User: The target is C-type lectin domain family 10 member A-like, from Veneridae.

Target sequence: MLVYSRAMWKIYFIFCILWLHTDQIESCQDGWVSHDTRCYHFSHDEESLPVAALVCQNMGGELAEIETAEENVFLINKVKILQNYFWIGLTDIQEEGIWRWYSSKRLLTTTGFSSWAPGRPDNIGGKENCCQIRSDGLWGDDQCHVFKFYICEKPLGNTEIIG

Starting minibinder: MESKAEKRRELERRFRRSLLRLVALENFYEEFGEDNPDLREEFEEAIEELYEDFRRAYREFIEFVEEEEEQ

Reply: All structures and binding effects here are a model's plausible guesses, not measurements.

User: What does E42Y do in the binder's second helix?

Reply: Predicted binding is essentially unchanged. E42 hydrogen-bonds to the target's H145, whereas tyrosine rests against it, apparently an even trade. The starting sequence remains the working design.

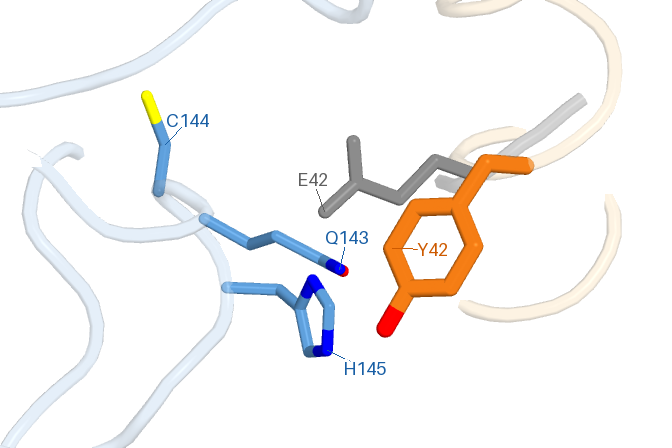
E42Y near target Q143, C144 and H145, with the old side chain gray, the new one orange and target residues blue. The close-ups each come from a single predicted structure, whose polar contacts are dashed; a bond that most other predictions lack is treated as absent in the text.

User: And F28L, in the first helix?

Reply: The calculation strongly disfavors it. F28 sits against the target's P50, I93 and Y102, but with leucine the model cannot place the binder reliably. This hydrophobic patch probably needs a larger, flatter side chain. F28 stays.

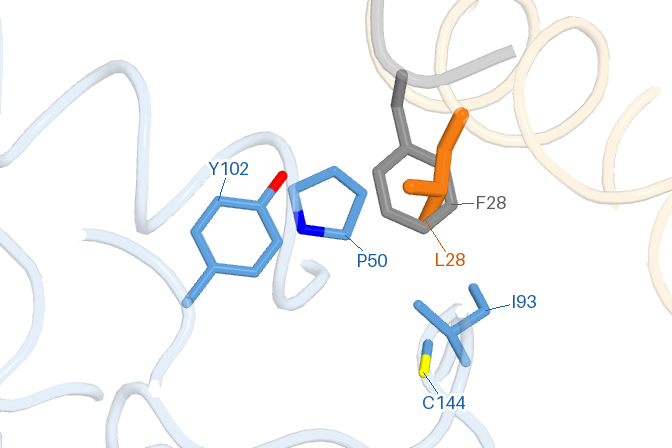
F28L with target P50, I93, Y102 and C144.

User: What about R13F together with F28W?

Reply: The predicted effect is positive, and the pair enters the working design. Binder position 13 has no consistent target contact with either residue. W28 keeps the phenylalanine's partners, reaches the target's L49, C130 and C144, and hydrogen-bonds to Y102. Elsewhere, binder L25 shifts from target P50 to H145, A24 eases off L54, and E31 loses its salt bridge to K105. The larger ring plausibly fills the patch better, though this trial cannot separate the mutations.

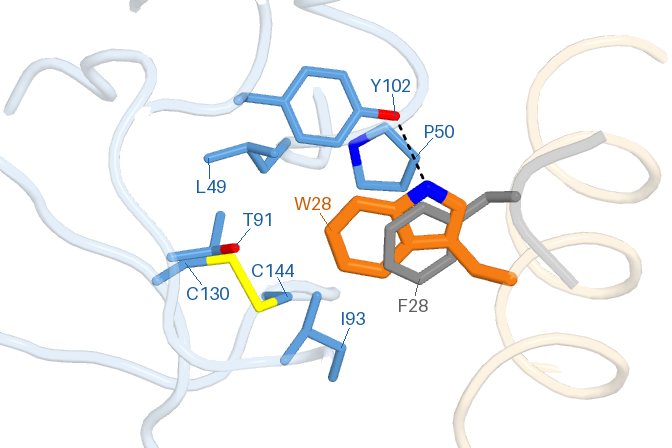
F28W among target L49, P50, T91, I93, Y102, C130 and C144.

User: Does E2L, near the binder's N-terminus, matter?

Reply: The calculation is indifferent to it. Neither residue makes lasting contact with the target from this loop, and the mutation is left out.

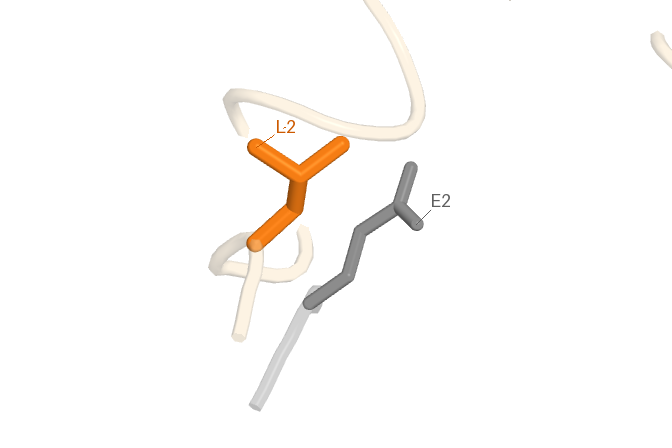
E2L, with no target residue close enough to draw.

User: How does L25S fare in the first helix?

Reply: Predicted binding holds about level. L25 leans on the target's H145, which serine only grazes, and binder E42 loses its hydrogen bond to that histidine. These contacts seem dispensable here, but with no gain, L25 stays.

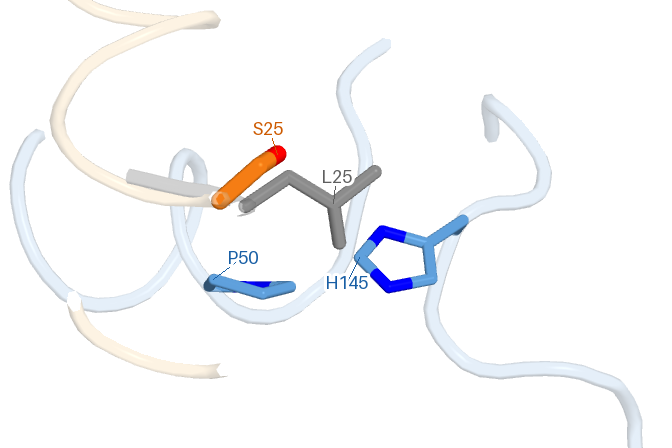
L25S near target P50 and H145.

User: Suppose the binder gets F32Y and L50V, one in each helix.

Reply: The pair is neither favored nor disfavored. Y32 lies against the target's I93 and Q94 as phenylalanine does, suggesting room for the hydroxyl. V50 gives up a faint contact with target F147, and binder L25 leaves H145. Neither mutation is kept.

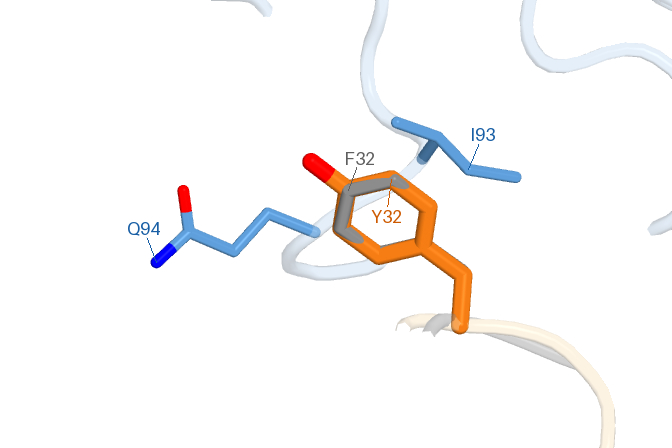
F32Y beside target I93 and Q94.

User: What happens with E42D?

Reply: It is predicted to strengthen binding. In the working design, E42 touches the target's K127, Q143 and H145, hydrogen-bonding to the last. The shorter aspartate instead forms a salt bridge with K127, perhaps because its charge sits better beside the lysine. Although binder W28 loses its hydrogen bond to Y102, D42 is carried forward.

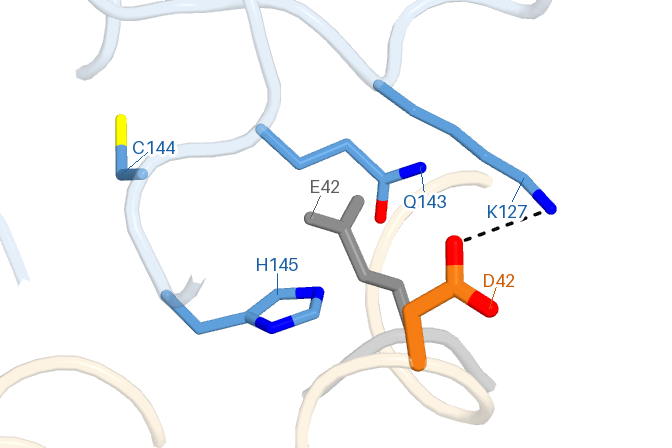
E42D with target K127, Q143, C144 and H145.

User: And F32T, on the first helix?

Reply: The predicted effect is negative. Threonine keeps the target's I93 but loses Q94. Binder W28 regains its hydrogen bond to Y102 while losing L49 and C130, so the ring at 32 may also help seat the tryptophan. F32 remains.

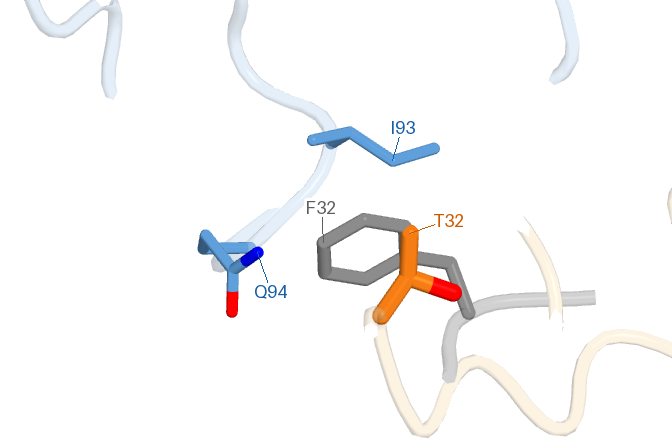
F32T beside target I93 and Q94.

User: What about F32M?

Reply: The calculation disfavors it, so it is dropped. Methionine still reaches the target's I93 and Q94, binder L39 gains I93, and W28 bonds to Y102. However, binder R21 loses V51 and W28 loses C130. A flexible chain may be a poor substitute for a flat ring, even with the same partners.

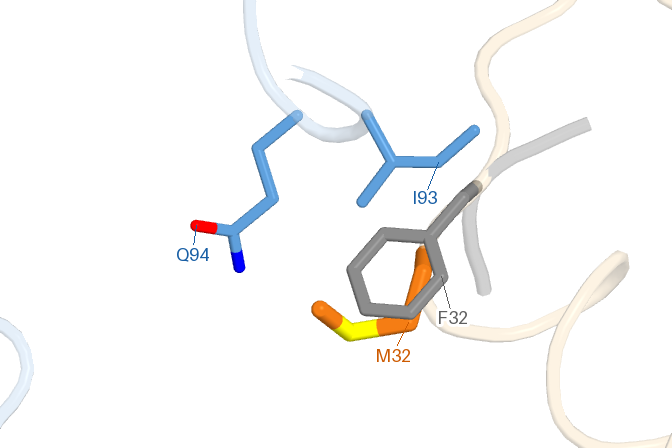
F32M beside target I93 and Q94, with the old binder laid onto the new pose.

User: How does R21L turn out, in the first helix?

Reply: It is predicted to weaken binding greatly. R21 forms a salt bridge with the target's E47 while lying against V51 and F147. With leucine, no dependable binding arrangement emerges. Leucine could offer hydrophobic contact but no charge, which likely matters beside E47. R21 is retained.

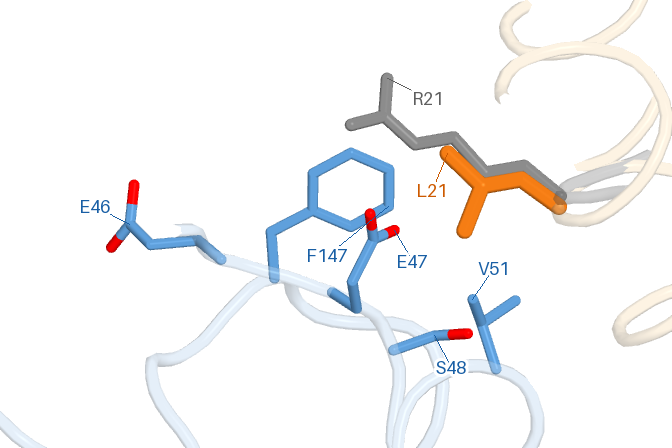
R21L near target E46, E47, S48, V51 and F147, with the variant laid onto the earlier design's pose.

User: What does A24N do, a helical turn along?

Reply: Its predicted effect is negative. A24 just brushes the target's P50, V51 and L54, and asparagine brushes only V51 and L54. A polar amide presumably gains little among these nonpolar side chains to repay shedding its water. The working design is unchanged.

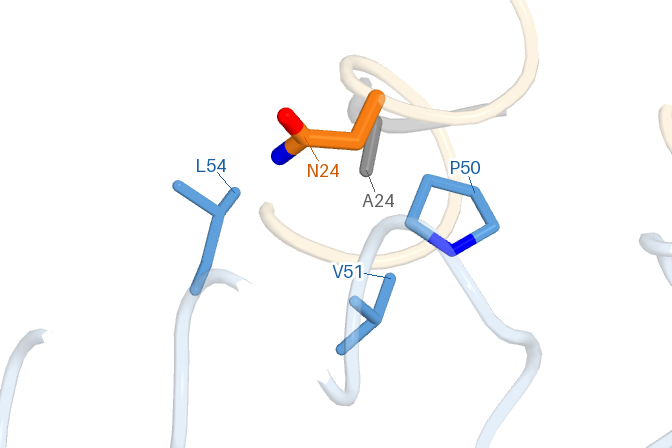
A24N facing target P50, V51 and L54.

User: And R21H?

Reply: This is heavily disfavored by the calculation and discarded. The model has no trustworthy placement for the binder. Histidine is shorter than arginine and mostly neutral, so it probably cannot reproduce the salt bridge to target E47 while covering V51 and F147.

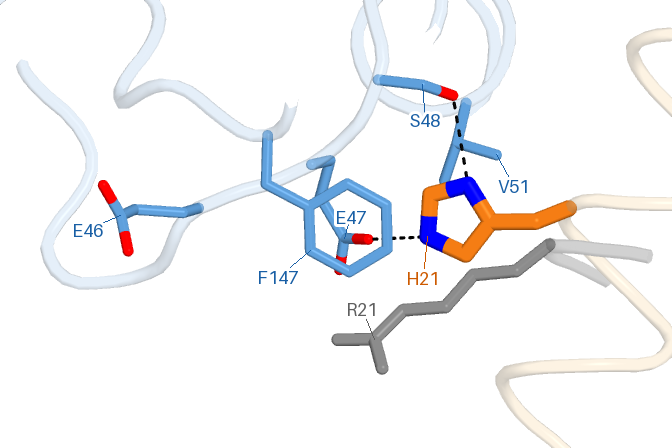
R21H near target E46, E47, S48, V51 and F147.

User: What comes of F32V?

Reply: The predicted effect is strongly negative, and F32 stays. Valine touches the target's I93 but misses Q94, and the surrounding contacts shift as they do with methionine. This fits a preference for an aromatic ring, though the contacts don't explain why valine fares worse than threonine.

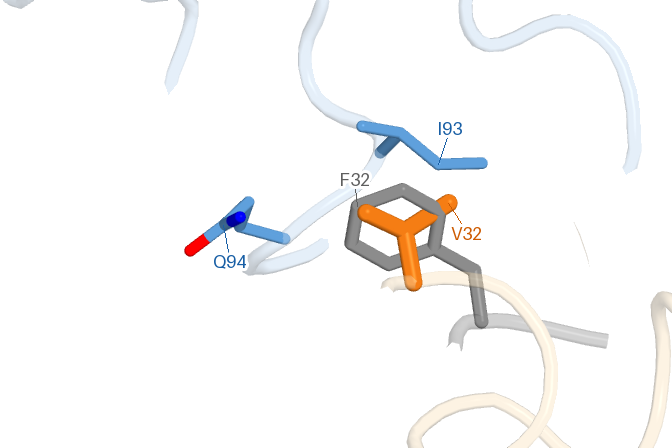
F32V beside target I93 and Q94.

User: How about A24V?

Reply: The calculation favors it, and it joins the working design. Valine fits against the target's P50, V51 and L54, which alanine only skims, so the added nonpolar bulk probably fills a gap. Binder L20 and R21 lose contact with V51. D42 also trades its K127 salt bridge for hydrogen bonds to target Q143 and H145.

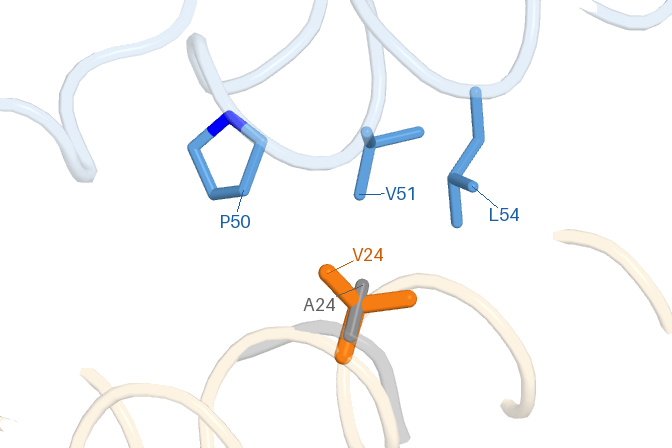
A24V facing target P50, V51 and L54.

User: What if R21K is combined with F32Y?

Reply: Together they are predicted to weaken binding sharply, and neither is adopted. K21 keeps the salt bridge to target E47 but touches V51 instead of F147, while Y32 keeps I93 and Q94. Binder L25 loses H145, D38 loses G126, and D42 loses its hydrogen bond to Q143. Since F32Y was tolerated in an earlier pair, lysine is the likelier cause, though it is not tested alone. Positive charge may not suffice without arginine's broad, flat tip.

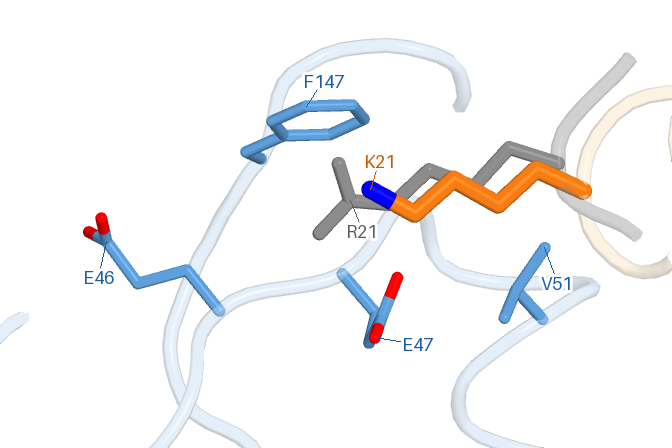
R21K near target E46, E47, V51 and F147.

User: And R21E with L39A, in the second helix?

Reply: The calculation comes out strongly against the pair, which is not kept. E21 hydrogen-bonds to the target's S48 and touches V51 and F147, but puts a negative charge beside E47, replacing attraction with likely repulsion. A39 loses leucine's contact with target K127 and only grazes I93 and G126. Either mutation could contribute.

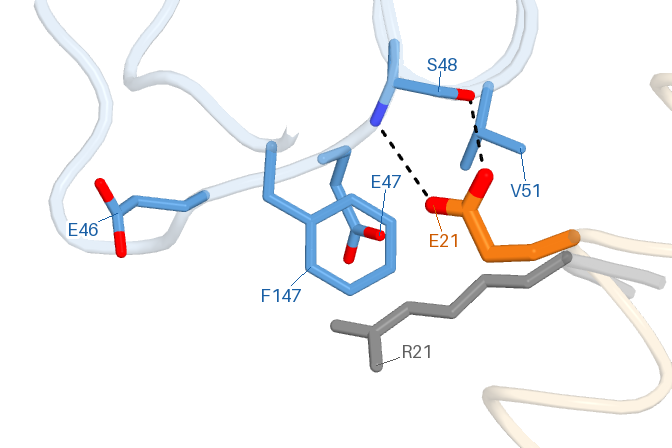
R21E near target E46, E47, S48, V51 and F147.

User: Which design is best overall?

Reply: The one carrying R13F, A24V, F28W and E42D. It is strongly favored over the start, and its interface is predicted with confidence.

Final sequence: MESKAEKRRELEFRFRRSLLRLVVLENWYEEFGEDNPDLREDFEEAIEELYEDFRRAYREFIEFVEEEEEQ

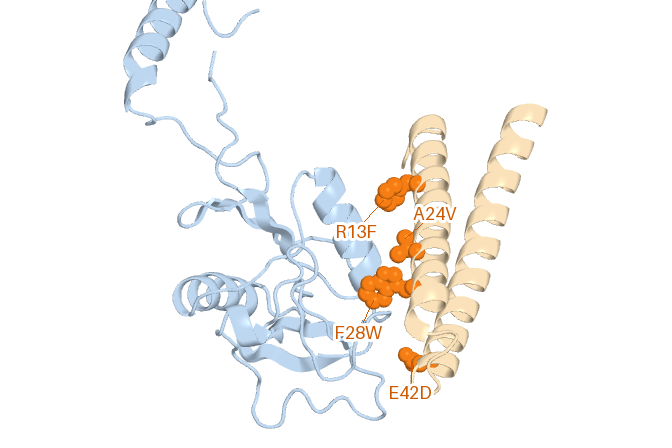
The final complex, with the target pale blue, the binder pale orange and side chains that differ from the start as orange spheres.

User: What does this target want from a binder?

Reply: The predictions favor a first helix that pairs positive charge with well-fitted hydrophobic side chains. Binder R17 and R21 meet the target's acidic D45 and E47. R17 is never varied, but every design replacing R21 fares far worse, even one with lysine.

At binder position 24, small nonpolar valine suits the target's P50, V51 and L54. Position 28 favors a large aromatic, with tryptophan spanning target L49, P50, I93, Y102, C130 and C144. Position 32 favors an aromatic ring against I93 and Q94. On the second helix, a short acidic residue at 42 suits the target's K127, Q143 and H145. Binder positions 2 and 25 appear more tolerant.

The predictions argue against giving up arginine at 21, placing a polar amide at 24, or replacing the rings at 28 and 32 with nonaromatic side chains.